# Fitting a two-helix minibinder to a TerB family protein

A surface that mixes hydrocarbon with charge poses two problems at once. A binder must cover the nonpolar side chains closely enough to displace water, and it must offer suitable partners to the polar groups it approaches. Our target, a bacterial TerB family tellurite resistance protein, presents such a site, mostly on helices, with aliphatic and aromatic residues lying among acidic and basic ones.

Target sequence: MADEQRLGRDVFIALAAVGWADGNLEQEEADAIVQLAAEEGLELDEIAEIEKATQKPVEVGKIDTSKMDKADRLFAYAVAAWVARVDGHVSPEEITALNKIAKALRLPDKPRELADRIAIEVGKLNGEDGAKPGFYDLPKLRRAIIAGLVRSRAMKAKASS

Starting binder, 82 residues: MSEEEAEREVREEYREKDRKLGEKDRAFSEAIQREIERAEDEDVRELLRQLHKKLQEFFSALSRYILRRYEEKMREVREAAQ

The predicted pose of the binder on its target:
């Protein structure tokens, strides 16, 4: 009963794998994942496994869904779909990544479509900032904007360079 | 950068993160509620309610993490000035 309302170890490992999808997981993102797992009350062994997943790249295709229920898998996908979208838009490369993530999470088409619609709607509300929405973008992009990369004049990779 | 500028940047960073997190939390809740209202299948509605609960837990945990990071950064700035 209570277990279905908590995020489990394999959900956090999936979130780490999503964070590695662009080839780099920053330390603040890694710390956030580990701290979130600790706040969910996971056992020390489980937290150690999650921390290991934040220290070395975890391929999305190797996410273990055997202990994730459908809501866990849908949650992980919804976060990925949200993070991938800027202003409700997604690039062809990000679509390919989302397809890989959905396949790895073993999501049927209907639940995936629901998560995509939700993420698109939420992404439209972010359009005024021009920033890529998402769990993994918040610490990275916000730190860059506030602590110095605001000088980029764009809230994305097309900064002032 | 002066200590005063560094403290202000850390505080402004937190307030902006907190504001944006609340917007995302509310946006997800509204989007999920609309999908629940559209759903004709009770199994789909229940799945969406479970998703909503997981997102609420996620945003709650992230809110606490953002506050802890702010407190840590503020402490670091103040210690560096001593």
């Amino acid at each position: 009963m209570a277990d279905e309302q908590r995020l489990g170890r394999d959900v956090f490992i999936a979130l780490a794998a999503v964070g590695w999808a662009d080839g780099n997981l920053e330390q603040e993102e890694a710390d956030a994942i580990v701290q979130l797992a600790a706040e969910e009350g996971l056992e020390l062994d489980e937290i150690a496994e999650i921390e290991k997943a934040t220290q070395k790249p975890v391929e999305v295709g190797k996410i273990d869904t055997s202990k994730m229920d459908k809501a866990d898998r849908l949650f992980a996908y919804a976060v990925a779909a949200w993070v991938a979208r800027v202003d409700g838009h997604v690039s062809p490369e990000e679509i390919t990544a989302l397809n890989k993530i959905a396949k790895a999470l073993r999501l049927p088409d209907k639940p995936r479509e629901l998560a995509d619609r939700i993420a698109i709607e939420v992404g439209k509300l972010n359009g005024e900032d021009g920033a890529k929405p998402g769990f993994y973008d918040l610490p990275k992009l916000r730190r860059a904007i506030i602590a110095g990369l605001v000088r980029s004049r764009a809230m994305k990779a097309k900064a002032s360079s | 950068m002066s200590e005063e500028e560094a403290e202000r940047e850390v505080r402004e960073e937190y307030r902006e993160k907190d504001r944006k997190l609340g917007e995302k939390d509310r946006a997800f809740s509204e989007a999920i509620q609309r999908e629940i209202e559209r759903a004709e299948d009770e199994d789909v509605r229940e799945l969406l309610r479970q998703l909503h609960k997981k997102l609420q837990e996620f945003f709650s945990a992230l809110s606490r993490y953002i506050l802890r990071r702010y407190e840590e950064k503020m402490r670091e700035v103040r210690e560096a000035a001593q």

All structures here are computed, and each change in binding is a model's assessment of the predicted interface rather than a measurement.

Initially, the binder's first helix lies against target W82, I118 and V122, while its second runs across target L74, F75 and L36. Each candidate carries substitutions in the binder and is compared with the reference, the best design up to that point.

## E13N + E57H

The calculation favors E13N + E57H over the starting design. Binder position 13, in the first helix, has no persistent target contact with either side chain. In the second helix, E57 touches target Q5 but puts a negative charge near target E40. H57 instead hydrogen bonds to E40 and rests against target R6. Trading repulsion for a hydrogen bond is a plausible explanation, although this pair alone cannot assign credit. The candidate becomes the reference.

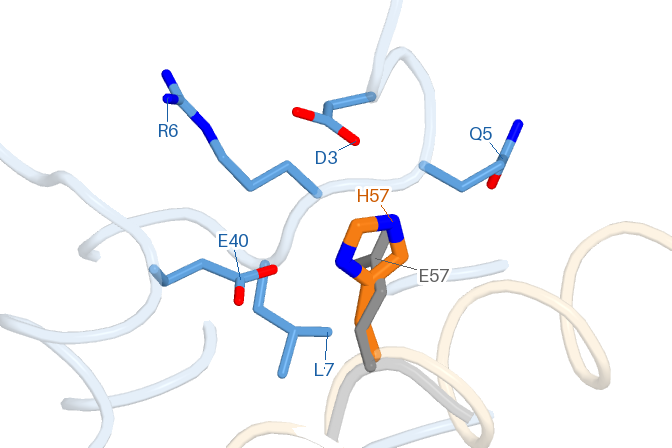
E57H near target Q5, R6 and E40, with the old side chain gray, the new one orange and target residues blue. Dashes in these pictures mark polar contacts in a single prediction; a bond that most other predictions lack is treated as absent in the text.

## H57V + R68Q

With H57V + R68Q, the design is a much poorer predicted binder. Valine cannot keep the hydrogen bond to target E40 and touches only target Q5. Farther along the second helix, R68 forms a salt bridge with target E39, whereas neutral Q68 merely grazes target Q35 and E39. Both acidic residues lose a partner, and either loss could matter. The reference stays.

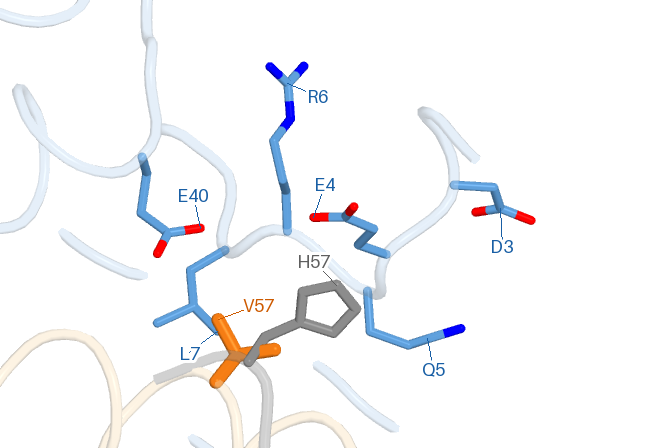
H57V beside target Q5, R6 and E40.

## K54Q

K54Q is strongly disfavored by the calculation. In the reference, binder K54 lies along target L7, A71 and F75, hydrogen bonds to target Q5 and forms a salt bridge with target D72. With glutamine, no reliable bound arrangement emerges. Lysine's long hydrocarbon stem and charged tip seem to serve this mixed surface in a way that a shorter, neutral amide cannot.

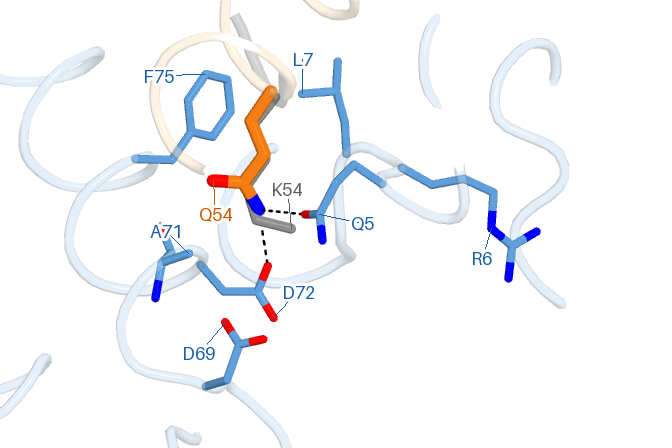
K54Q among target Q5, L7, A71, D72 and F75.

## L62F + R68M

The pair L62F + R68M yields a far poorer predicted binder. The model cannot place it with confidence, so only the old contacts are informative: binder L62 rests on target L36, and R68 pairs with target E39. A rigid ring may crowd the leucine's site, and methionine cannot form a salt bridge, but the two effects are inseparable here.

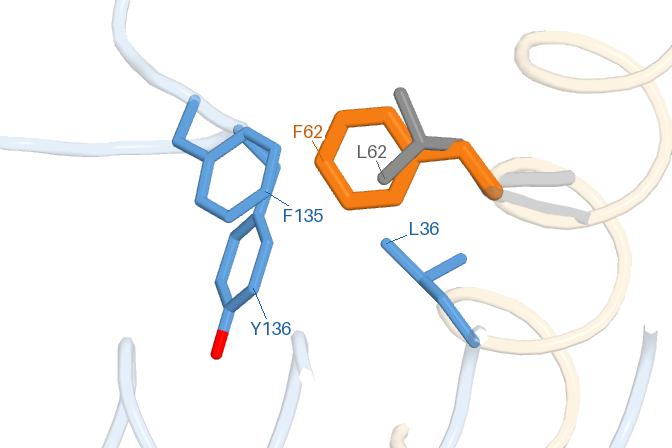
L62F near target L36, F135 and Y136, with the variant laid onto the earlier design's pose.

## R34E + L51F

R34E + L51F is disfavored by the calculation. Binder F51 keeps leucine's contacts with target L74 and F75 and also reaches target A78 and I118. Meanwhile, R34 in the first helix, which only brushes target E121, becomes a glutamate close to that same negative charge. Repulsion may outweigh the added packing, or the ring may itself fit badly. More contact does not guarantee a better prediction, and neither substitution is kept.

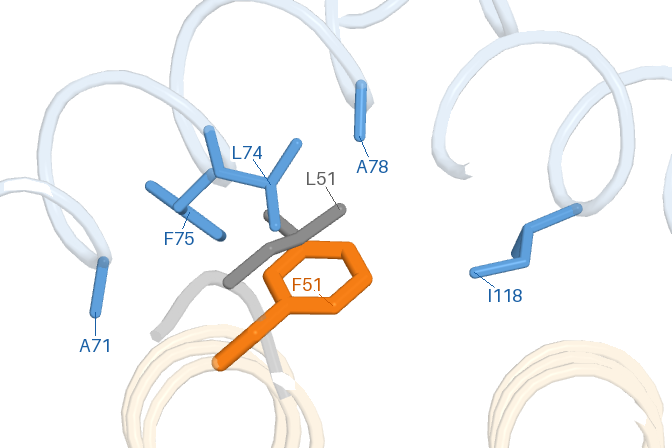
L51F against target L74, F75, A78 and I118.

## F28M

On its own, F28M makes a much poorer predicted binder. From the first helix, F28 spans target W82, I118 and V122, while methionine retains only V122. Both side chains are nonpolar, so shape probably matters: a broad, flat ring covers this patch better than a narrow, flexible chain.

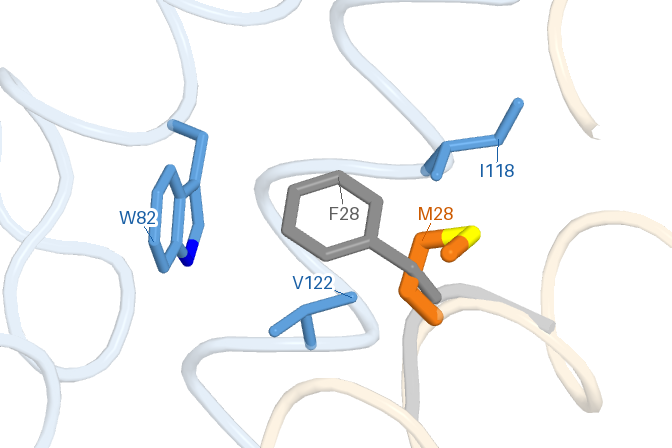
F28M facing target W82, I118 and V122.

## E35D + L51G

The calculation strongly disfavors E35D + L51G, and it finds no dependable placement for the binder. In the reference, binder E35 bridges to target R117 and leans on target I118, while L51 covers target L74 and F75. Aspartate keeps the charge but shortens the reach. Glycine removes the side chain altogether and tends to destabilize helices. Either could account for the result.

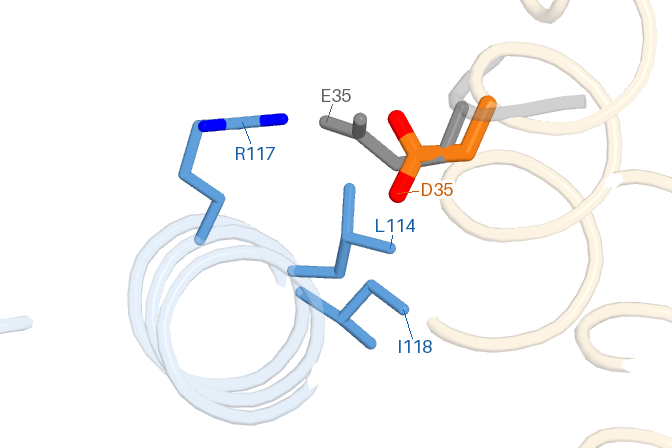
E35D near target L114, R117 and I118, with the variant laid onto the earlier design's pose.

## H57W

H57W leaves predicted binding about unchanged. Tryptophan preserves the hydrogen bond to target E40 and exchanges contact with target R6 for target L7, F12 and L36. Binder F58 and A61 also gain target L36, but binder Q50 and K54 lose their packing against target Q5. Gains and losses may cancel. Both rings carry an NH donor, which could be what this position needs. The reference keeps H57.

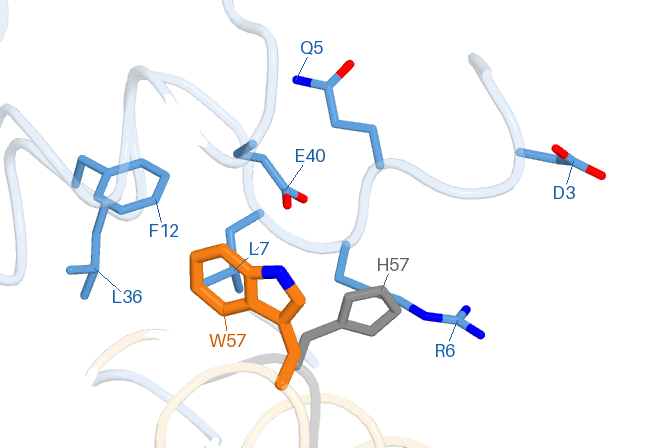
H57W among target R6, L7, F12, L36 and E40.

## Q50N + F58Y

Combining Q50N + F58Y gives a far poorer predicted binder, whose position on the target is uncertain. In the reference's second helix, Q50 touches target Q5 and A71, and F58 sits against target L7 and F75. Asparagine has less reach, and tyrosine brings a hydroxyl into largely nonpolar surroundings. Either seemingly conservative substitution might be costly.

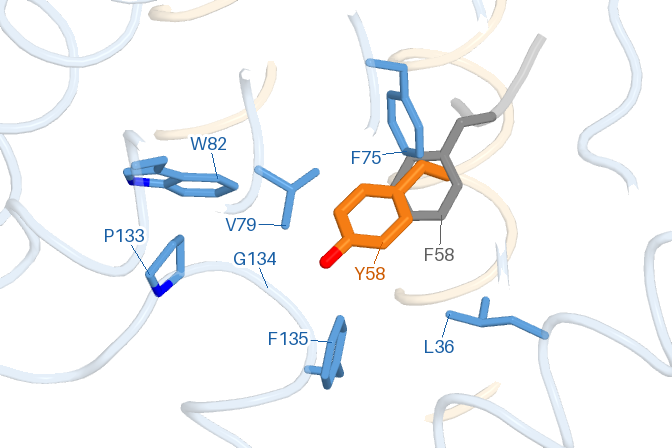
F58Y near target L36, F75, V79 and W82.

## H57E

The reversion H57E is disfavored by the calculation. The hydrogen bond to target E40 gives way to neighboring negative charges, and binder Q50 and K54 no longer pack against target Q5. Because N13 remains, this candidate isolates position 57 and supports histidine as a source of the first candidate's gain.

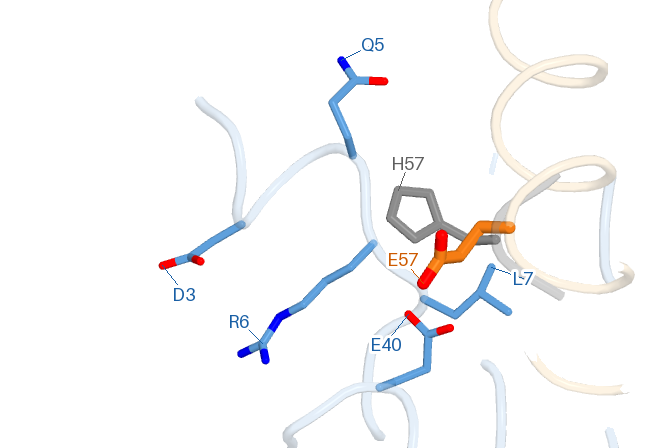
H57E beside target Q5, R6 and E40.

## K17N + K20R

K17N + K20R produces a much better predicted binder. Both positions lie in the first helix, at the margin of the interface. K17 has no lasting target contact, and N17 only skims target Y136 and L138. K20 grazes target D129, while R20 has no consistent partner. These contacts do not explain so large a gain, and neither substitution can be credited alone. Both enter the new reference.

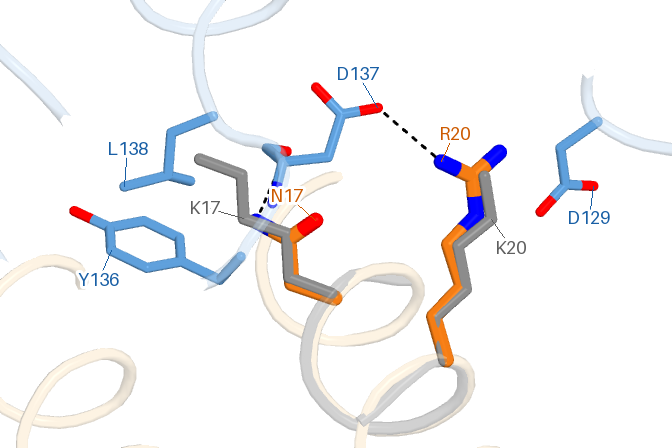
K17N and K20R near target D129, Y136, D137 and L138, with the old binder laid onto the new pose.

## E35F + L47A

E35F + L47A is heavily disfavored, and the calculation settles on no trustworthy complex. Phenylalanine cannot replace binder E35's salt bridge to target R117. Alanine is probably too small to stand in for L47, which nestles among target K70, A71, L74 and P111 from the second helix. The pair puts both a charge interaction and a nonpolar anchor at risk.

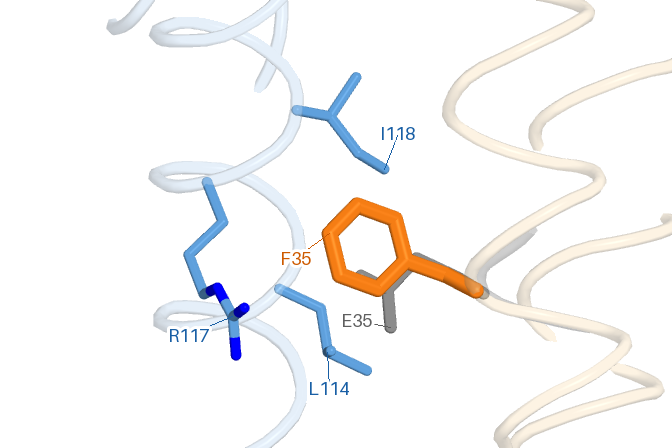
E35F beside target L114, R117 and I118.

## H57I + A81E

With H57I + A81E, the candidate is a poorer predicted binder. Isoleucine touches target Q5, R6 and L7 but gives up histidine's contacts with target D3 and E40, including the E40 hydrogen bond. Binder K54 also loses its hydrogen bond to target Q5. Position 81, at the end of the second helix, makes no sustained contact either way. Suspicion therefore falls on isoleucine, though an effect of the added charge cannot be excluded.

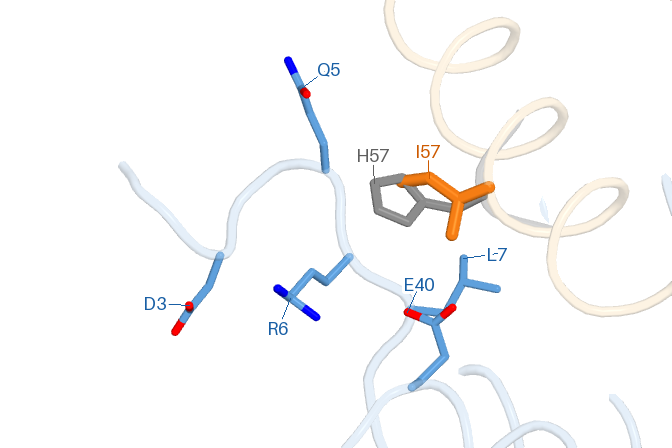
H57I near target D3, Q5, R6, L7 and E40.

## A81V

A81V is neither favored nor disfavored to any clear degree. Like alanine, valine has no regular partner on the target. Elsewhere, binder N17 gains target D137, and binder K24 gains target L125 while losing a hydrogen bond to target N126, with little net effect. The reference retains A81.

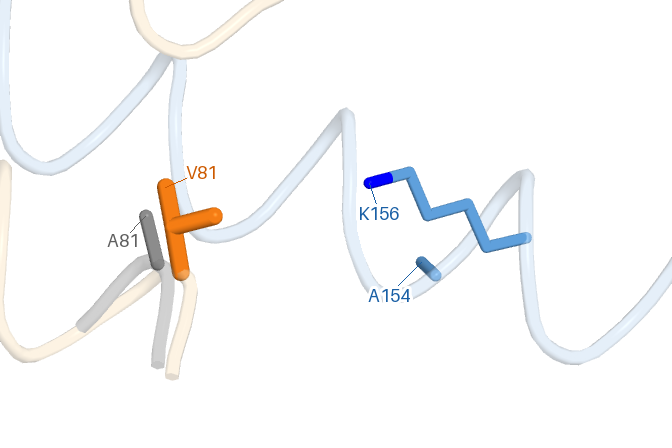
A81V with target A154 and K156.

## L47Q + A81I

The candidate carrying L47Q + A81I is a far poorer predicted binder. Polar Q47 loses target K70 and A71 and hardly reaches L74 and P111, and binder Q50 and K54 lose target Q5. I81 makes only glancing contact with target S152 and K156. Since the similar valine is tolerated at 81, losing the leucine is the likelier cause, though it is not isolated.

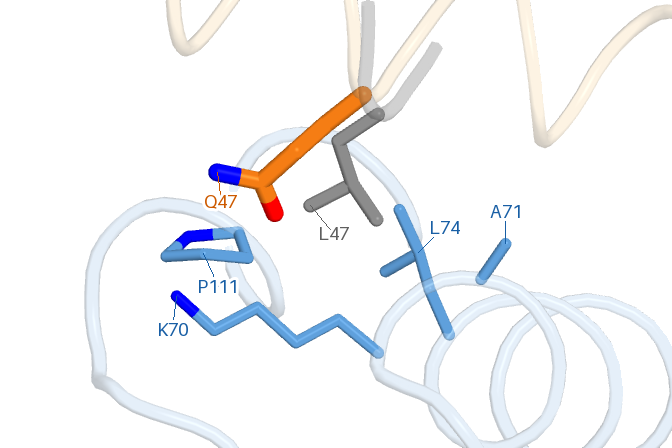
L47Q facing target K70, A71, L74 and P111.

## K24I

The calculation favors K24I. In the first helix, K24 lies against target W82 and hydrogen bonds to target N126. Isoleucine gives up that bond, keeps W82 and adds target I145. The binder also shifts, bringing its Q50 against target A71 and its R68 into closer packing with target E39. A branched hydrocarbon may suit this nonpolar neighborhood better than a charged side chain, though the shift may also contribute. This candidate becomes the reference.

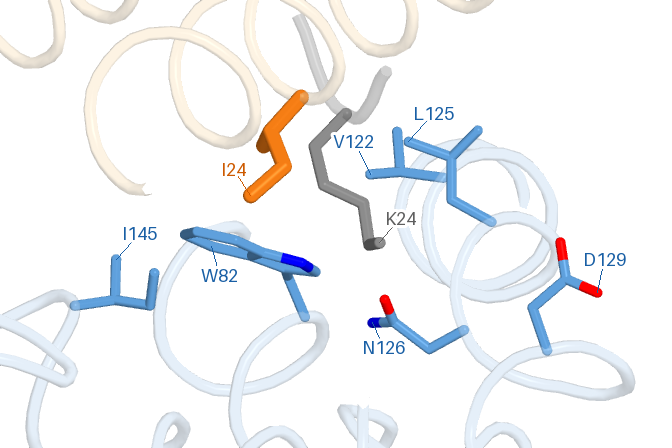
K24I among target W82, V122, N126 and I145.

## What this target asks of a binder

The best design overall carries E13N + K17N + K20R + K24I + E57H. It is a far better predicted binder than the starting design, and its interface is modelled with confidence.

Final binder: MSEEEAEREVRENYRENDRRLGEIDRAFSEAIQREIERAEDEDVRELLRQLHKKLQHFFSALSRYILRRYEEKMREVREAAQ

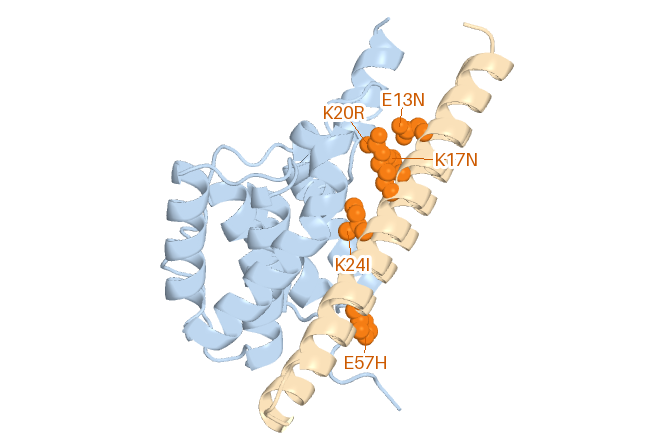
The final complex, with the target pale blue, the binder pale orange and side chains that differ from the start as orange spheres.

The predictions favor a well-fitted nonpolar core. On the binder's first helix, F28 supplies an aromatic ring for target W82, I118 and V122, and I24 supplies a branched hydrocarbon for target W82 and I145. On the second, L47, L51, F58 and L62 cover a surface that includes target L74, F75 and L36, although evidence for these binder residues comes only from paired substitutions.

Around that core, the calculation prefers complementary polar groups. The clearest cases are the long, positive binder K54 facing target D72, and a hydrogen-bonding ring at binder position 57, histidine or tryptophan, facing target E40. Paired substitutions also suggest keeping binder E35 opposite target R117, R68 opposite target E39 and R34 opposite target E121. Binder N17 and R20 are favored together, for reasons the contacts leave open.

The predictions argue against placing acids beside the target's glutamates, removing salt-bridge partners, and making core side chains smaller or more polar. Extra bulk brings no assured gain.